Variants of a minibinder against a TrkA-family potassium uptake protein

The target is a bacterial potassium uptake system protein of the TrkA family.

Target sequence: MRSKSVLVIGLGRFGTSIVETLWKNGAEVIAIDNNPEAVDAVKDKTSAAFVGDATVHKVLEGIGAQYADTAIVTFGEHFEPSVLCVASLVRMRVREVIARAATDRQADILRAVGAARVIQLETEMGRRIGADITMPLAQDLLDLASHYRVVPWNAHGPLVGQTLAGSKIRQRYRINVLGVRPHTSKLPGDKPRLEAPTPDYVIRDGDTLLLVGDADDVSRFVAEVGG

Starting binder sequence: MIFLRLPDGGFEVYINTGRPRHRQRRALQNMIMATKQQIRSVVADLRAYANGELDLTDEEVEELKEAYDELMEDLEIIKAELAAV

A model of the two together, with the target as the first chain:
């Protein structure tokens, strides 16, 4: 399995956090910002880092943006530059363009230009904090689960052909299968619909298993089995 | 680390030559492809000028020749870094 190549445009606090997380998780990371100090701060956590103006189409071509699997435009405070970057990336046929927006209207425009996903960071965090304050019991539940991960895993390799019980995932890795999405499942309308994990379900290549467990245990499973 | 300059929209680049080096392979390959594409574009413009199909000033022609030389140097640097991975 090839690691993902991700271009991060903009190295403010949000962009820098994205770069660091991607690098820690083994992605190939390309970063660009017009501020040399911002680039210098992350250069050792990237595959390549560039000082340049990402609103200039030729600059994006020169750094090889067209070859990235995903590009993320992180500067939500600067709407016009964001639109220029997204438009260039879409014209270059980058498979997945993610953008940040400050408002609903800006998000709608970025989607119309071709962003596959738009993040409204401040709004999303504000809603989360408001929910946490008004729902203390939900906060306690989130605290209990803070070290647990729910991870979709596309089934491949040695577990294919085994039953869920026969794979001994729980016994060997201390993780549970929350549900299974069969690779031949028809899910028009794209609301995920998981089937119950039965012990006799035979794992097939391309099935999605939702795994839940301690972060270290899930990581060990992925490293040993999905590798 | 390598510093590259491009015509029309320069940038500076750091290639992470530290560990682990294998994580730079795809980025270096992609930069080689991007640099080759830019060389082809410069050559196409110079060829069109020589054939009378494109009007360029003397200054613009000289800028293209300089760009060609710089891109060729960049390509060799990137290839050398890839060979070291």
């Amino acid at each position: 399995m090839r690691s993902k190549s991700v271009l991060v445009i903009g190295l403010g606090r949000f962009g820098t956090s994205i770069v660091e997380t991607l690098w820690k998780n083994g992605a190939e990371v390309i970063a660009i910002d017009n501020n040399p100090e911002a680039v210098d701060a992350v250069k050792d956590k990237t595959s390549a880092a560039f000082v340049g103006d990402a609103t200039v189409h030729k600059v994006l071509e020169g750094i090889g943006a067209q070859y990235a699997d995903t590009a993320i435009v992180t500067f939500g405070e600067h709407f016009e530059p964001s639109v220029l970057c997204v438009a260039s990336l879409v014209r270059m046929r980058v498979r997945e363009v993610i953008a940040r927006a400050a408002t609903d209207r800006q998000a709608d425009i970025l989607r119309a230009v071709g962003a596959a996903r738009v993040i409204q960071l401040e709004t999303e965090m504000g809603r989360r904090i408001g929910a946490d304050i008004t729902m203390p019991l939900a906060q306690d539940l989130l605290d209990l689960a803070s070290h647990y991960r729910v991870v979709p895993w596309n089934a491949h390799g040695p577990l294919v052909g085994q039953t869920l019980a026969g794979s001994k995932i729980r016994q060997r890795y201390r993780i549970n299968v929350l549900g299974v999405r069969p690779h031949t499942s028809k899910l028009p309308g794209d609301k995920p619909r998981l089937e119950a994990p039965t012990p006799d379900y035979v794992i097939r290549d391309g099935d999605t298993l939702l795994l839940v467990g301690d972060a270290d245990d899930v990581s060990r499973f992925v490293a040993e089995v999905g590798g | 680390m390598i510093f590259l300059r491009l015509p029309d929209g320069g940038f500076e680049v750091y290639i992470n030559t530290g560990r682990p080096r294998h994580r730079q392979r795809r980025a270096l390959q992609n930069m080689i492809m991007a640099t080759k594409q830019q060389i082809r574009s410069v050559v196409a413009d110079l060829r069109a000028y020589a054939n009378g199909e494109l009007d360029l000033t003397d200054e613009e022609v000289e800028e293209l020749k300089e760009a060609y030389d710089e891109l060729m140097e960049d390509l060799e640097i990137i290839k050398a870094e890839l060979a070291a991975v």

All structures and binding effects described here are computed, not measured.

Round 1. Q38L, in the binder's first helix, leaves predicted affinity about the same. Glutamine only grazes target K58 and G62, and leucine sits just as loosely by E61 and G62, while binder L6 loses contact with G62. The starting design remains the parent, the best design so far and the base for the next mutation.

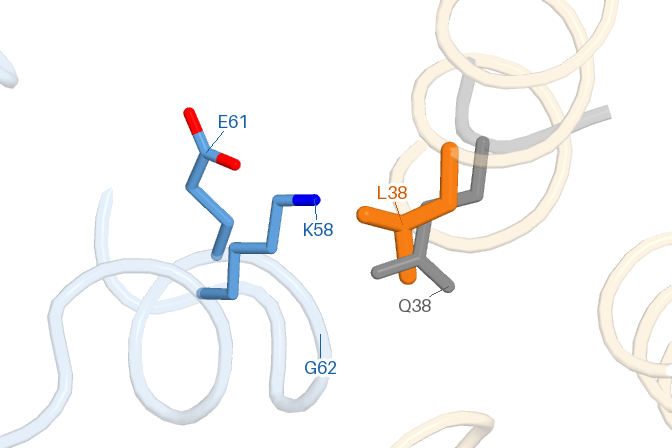
Q38L beside target K58, E61 and G62, with the old side chain gray, the new one orange and target residues blue. The close-ups each come from a single predicted structure, whose polar contacts are dashed; some don't hold up in repeat predictions, and the text doesn't count them.

Round 2. N30L, in the same helix, is predicted to destabilize the complex severely. Asparagine rests against target Y67, whereas the leucine variant cannot be placed reliably on the target. An aromatic neighbor apparently does not make this a good site for a greasy side chain.

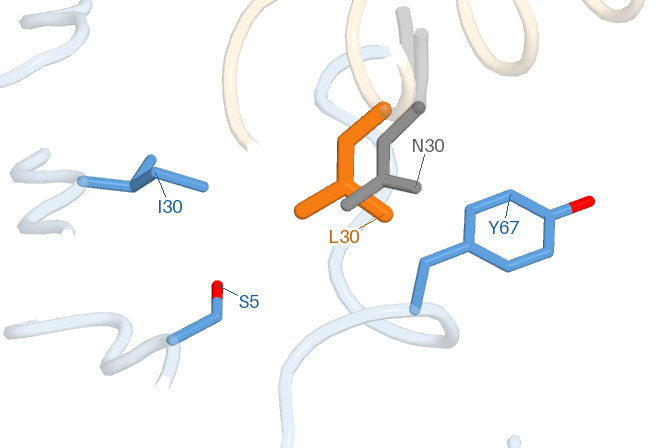
N30L with target S5, I30 and Y67.

Round 3. With the helix mutations R26K/A34H, predicted affinity falls sharply. Binder R26 lies against target R2 and E28, hydrogen-bonds to the S3 backbone and forms a salt bridge with D69. Binder A34 skims the target around G62 and G64. The variant has no dependable binding mode. Histidine may be too bulky here, but neither mutation is tested alone.

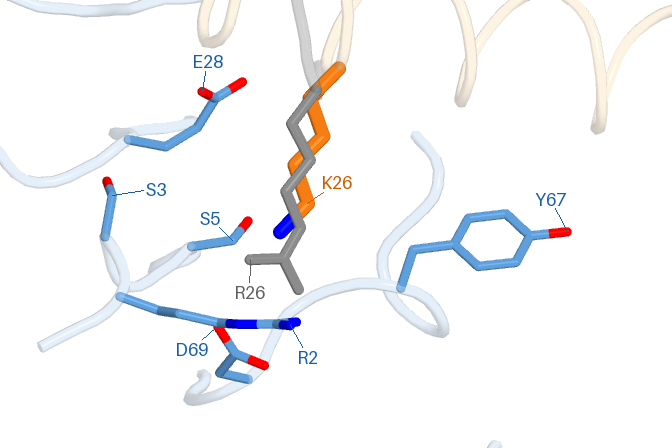
R26K among target R2, S3, S5, E28, Y67 and D69.

Round 4. E12K/R26K is computed to be roughly neutral and is not kept. Position 12, on the binder's second strand, loses its backbone hydrogen bond with target V51. Binder K26 still meets target E28 but gives up the bonds to S3 and D69. This tolerance of lysine makes A34H the likelier cause of the previous result.

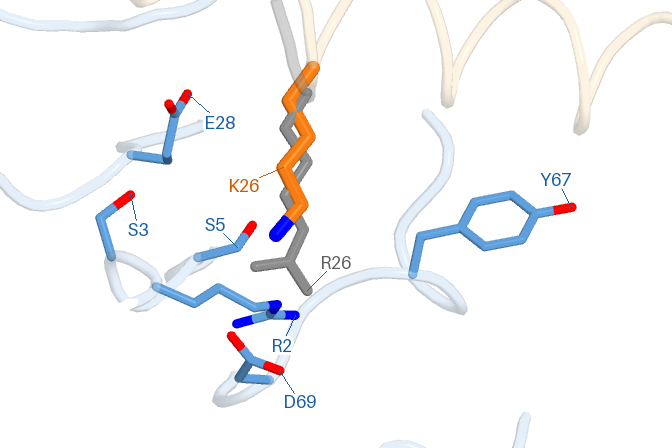
R26K and target residues R2, S3, S5, E28, Y67 and D69.

Round 5. G9N, in the loop before the second strand, is predicted to stabilize the complex greatly, and this variant becomes the parent. Glycine has no consistent partner, and asparagine only brushes target K58 and V59. Elsewhere, binder R19 replaces binder R23 against target W23. These contacts do not explain so large a gain, though a less flexible loop might.

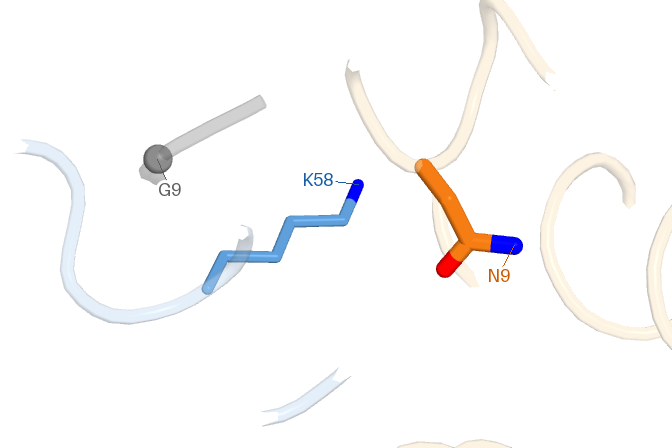
G9N near target K58, with the old binder laid onto the new pose.

Round 6. The strand mutations F11W/E12M are computed to be strongly unfavorable. Tryptophan keeps phenylalanine's contacts with target F50, G62 and I63 and adds V59, while methionine preserves the backbone bond to V51. In the helix, however, binder A34 loses its packing against target G62, and binder Q38 its bond to the target K58 backbone. The larger ring may displace the helix, although methionine could contribute.

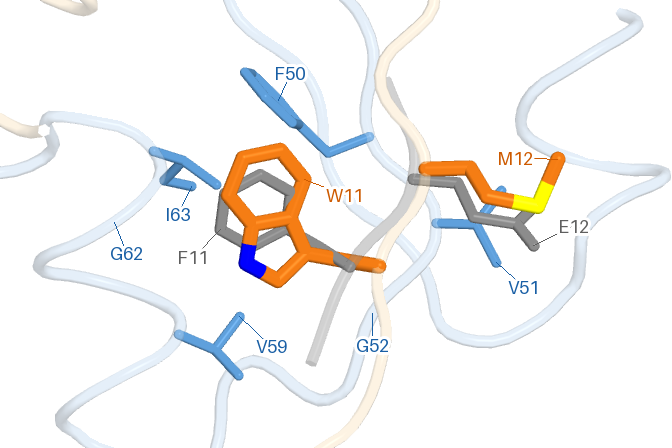
F11W/E12M with target F50, V51, G52, V59, G62 and I63.

Round 7. Predicted affinity is far lower with M31D, in the first helix. Methionine lies against target F50, and with aspartate no convincing complex emerges. The probable cause is the cost of burying a negative charge on a hydrophobic patch.

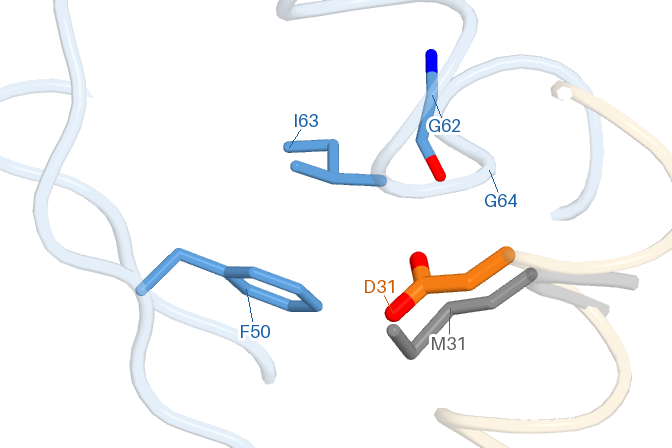
M31D near target F50, G62, I63 and G64, with the variant laid onto the earlier design's pose.

Round 8. With the helix mutations A34G/Q38N, predicted affinity rises, and both are carried forward. Glycine makes lighter contact with target G62 than alanine does. Asparagine keeps the hydrogen bond to the target K58 backbone and settles against that residue, giving up glutamine's bond to E61. Binder Q37 now meets target E61, while binder R26 loses a salt bridge with target E28. Together, the smaller residues may let the helix sit more snugly.

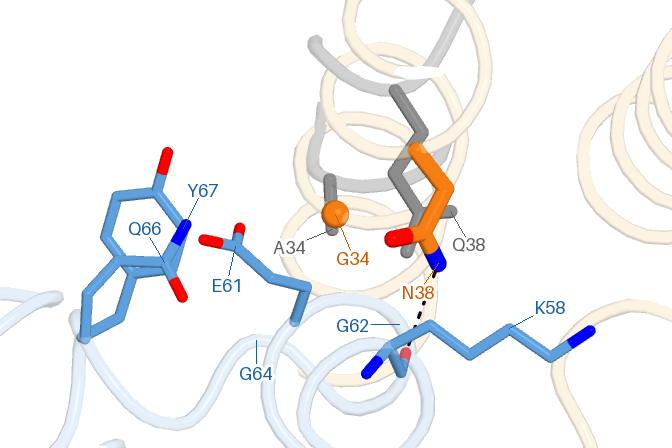
A34G/Q38N beside target K58, E61, G62, G64, Q66 and Y67.

Round 9. I15V/N30R is predicted to destabilize the complex. Strand position 15 is only loosely engaged near target S47 with either residue. Arginine retains the contact with target Y67, reaches I30 and forms a salt bridge with E28, while binder R23 takes over from R19 at target W23. The contacts offer no clear explanation, and a new salt bridge evidently guarantees nothing.

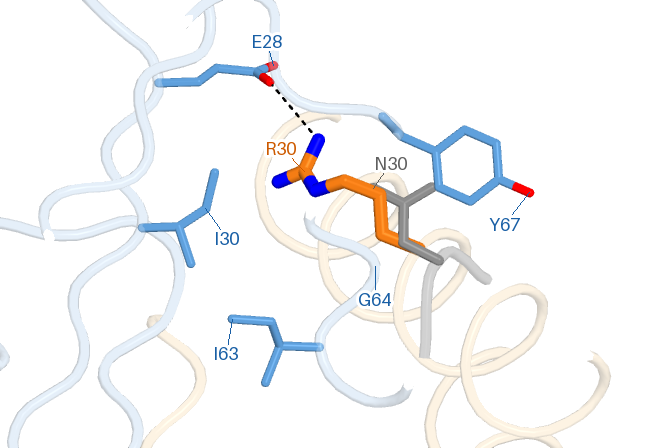
N30R with target E28, I30, I63, G64 and Y67.

Round 10. I15H/N30V lowers predicted affinity drastically. The parent's light contacts with target S47 and A48 and its packing against Y67 give way to a complex too uncertain to interpret. As with N30L, a nonpolar residue may suit position 30 poorly, but histidine could share the blame.

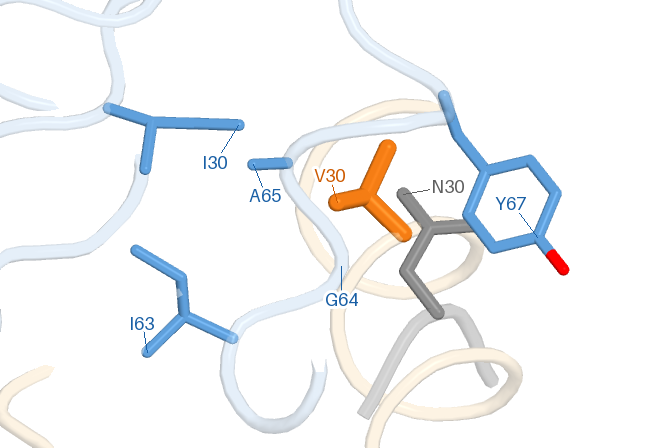
N30V near target I30, I63, G64, A65 and Y67.

Round 11. F11W/G34N is computed to be highly unfavorable. In the parent, both positions face the target around G62, with binder F11 also covering target F50 and I63. The variant yields no trustworthy arrangement. Enlarging both residues plausibly crowds this shared surface, consistent with rounds 3 and 6.

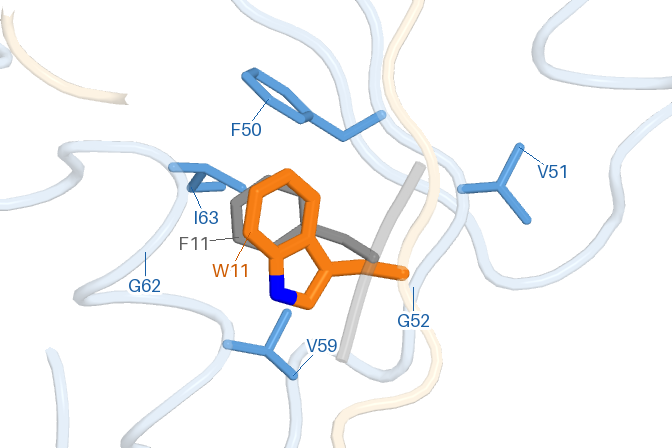
F11W among target F50, V51, G52, V59, G62 and I63.

Round 12. A27E, in the first helix, has little effect on predicted affinity, so the parent stays. Alanine scarcely reaches target A48, whereas glutamate lies against S47 and A48. It finds no salt bridge, so the cost of shielding its charge from water may cancel the added packing.

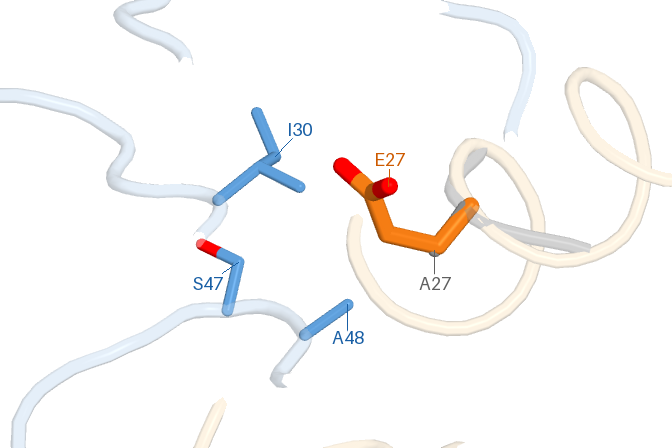
A27E with target I30, S47 and A48.

Round 13. The loop mutation R19M is computed to be about neutral and is set aside. Methionine leans on target W23 as arginine does, and binder R26 regains its salt bridge with target E28. A positive charge at position 19 seems unnecessary.

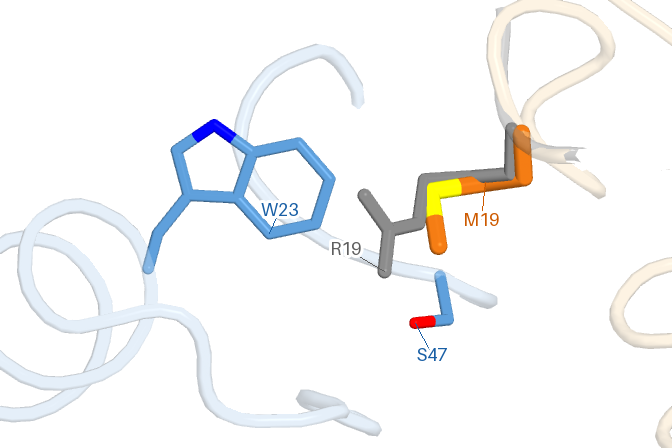
R19M beside target W23 and S47.

Round 14. E12P/M33S is predicted to destabilize the complex greatly. The binder adopts a different pose, with proline against target V59, G62 and I63 and the backbone bond to V51 gone. In the helix, serine still contacts target Y67 as methionine does. Proline lacks an amide hydrogen and probably disrupts strand pairing, though its effect is not isolated.

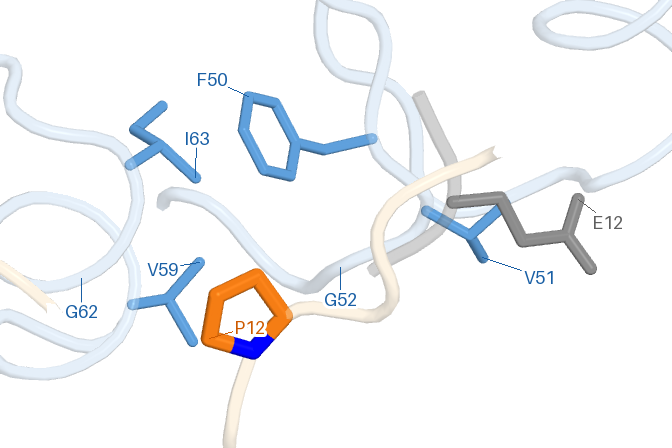
E12P near target F50, V51, G52, V59, G62 and I63, with the old binder laid onto the new pose.

Round 15. Predicted affinity is lower with Y14Q/Q37N. On the strand, glutamine keeps the backbone bond to target A49 but loses tyrosine's packing against V39 and K43. On the helix, asparagine stays against target E61 and adds a hydrogen bond to it. That bond may be too little to offset the missing ring.

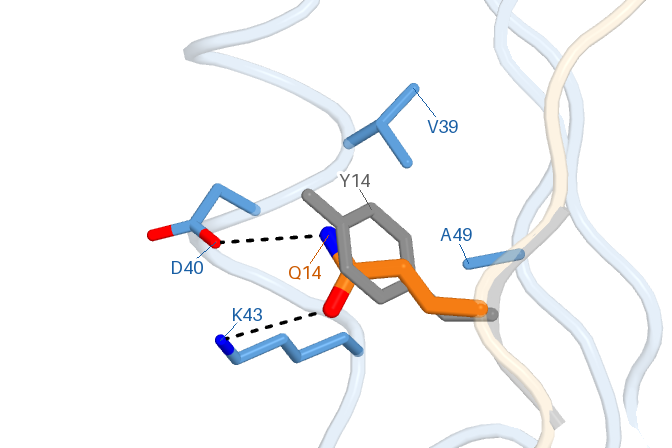
Y14Q with target V39, D40, K43 and A49.

Round 16. Y14Q/R19K is computed to be unfavorable. Lysine preserves the loop's contact with target W23. Glutamine holds on to target A49 and this time K43, but again loses V39. Suspicion falls on the mutation shared with the previous round.

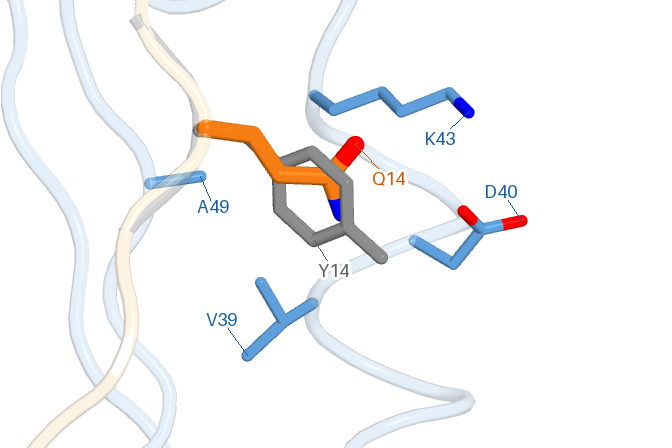
Y14Q beside target V39, D40, K43 and A49.

Round 17. With Y14Q alone, predicted affinity falls steeply. The backbone bond to target A49 survives, but packing against V39 and K43 disappears, and binder M1, N16 and Q37 also lose contacts. The aromatic ring probably covers the valine and the lysine's hydrocarbon stem in a way glutamine cannot. Why the paired versions suffer less is unclear.

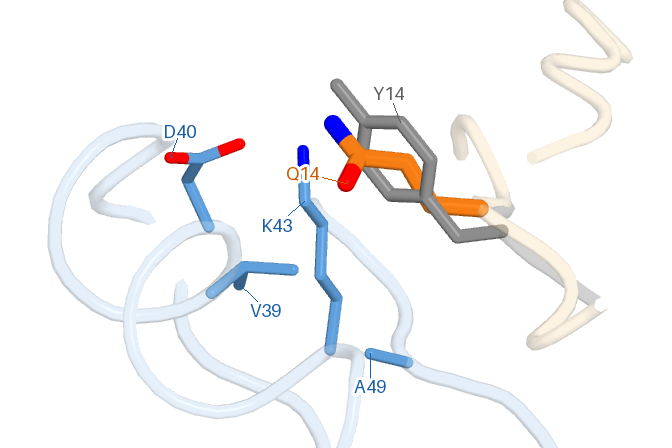
Y14Q and target residues V39, D40, K43 and A49.

Round 18. The loop mutations D8G/R19A are predicted to stabilize the complex, and both are kept. Position 8 retains its backbone hydrogen bond to target K58, while alanine largely gives up arginine's contact with target W23. Binder F11 gains target V59, and binder R23 bonds to the backbone of target G26 and A27. Trimming the loops may help other residues settle, but neither mutation can be credited alone.

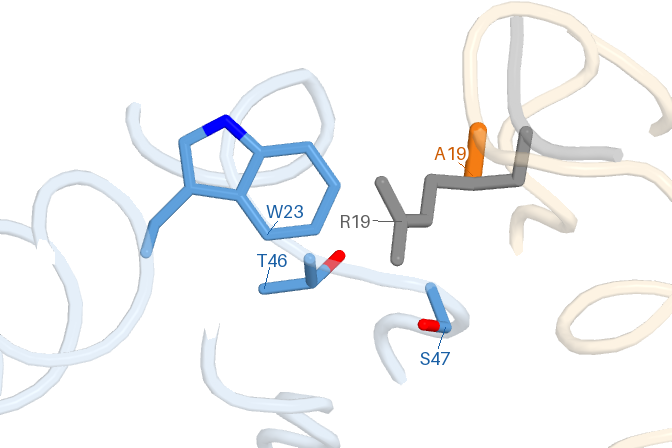
R19A near target W23, T46 and S47.

The best design overall is that of round 18. It carries D8G/G9N/R19A/A34G/Q38N, has a confidently modelled interface, and is far higher in predicted affinity than the start.

Final binder sequence: MIFLRLPGNGFEVYINTGAPRHRQRRALQNMIMGTKQNIRSVVADLRAYANGELDLTDEEVEELKEAYDELMEDLEIIKAELAAV

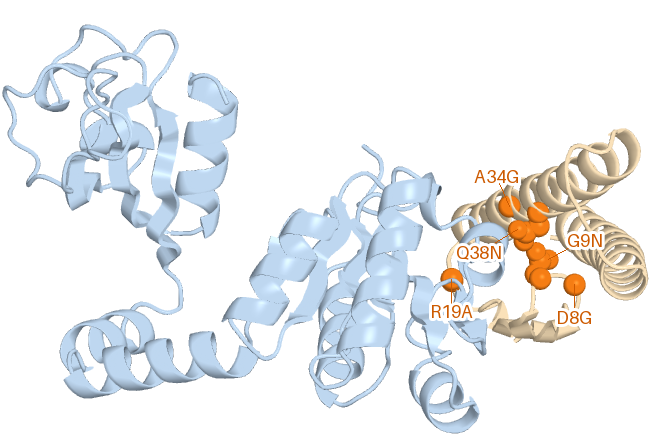
The whole final complex, with the target pale blue, the binder pale orange and side chains that differ from the start as orange spheres.

Against this target, the predictions favor a binder strand that pairs with the target's own, with backbone hydrogen bonds from binder positions 12, 14 and 16 to target V51, A49 and S47. Hydrophobic side chains flank that pairing. Binder F11, V13 and M31 gather around target F50, with F11 extending to V59, G62 and I63, and the aromatic binder Y14 covers target V39 and K43.

Along the binder's helix, they favor asparagine at 30 beside target Y67, a very small residue at 34 opposite target G62 and, together with glycine there, asparagine at 38 bonding to the target K58 backbone. In the loops, asparagine at 9 is the clearest individual gain, and small residues at 8 and 19 help as a pair. Lysines at 12 and 26 and glutamate at 27 are tolerated without benefit.

The predictions argue against aspartate at 31, leucine at 30 and glutamine at 14. With less certainty, because these mutations come in pairs, they also disfavor proline at 12, tryptophan at 11, valine or arginine at 30, and residues larger than alanine at 34.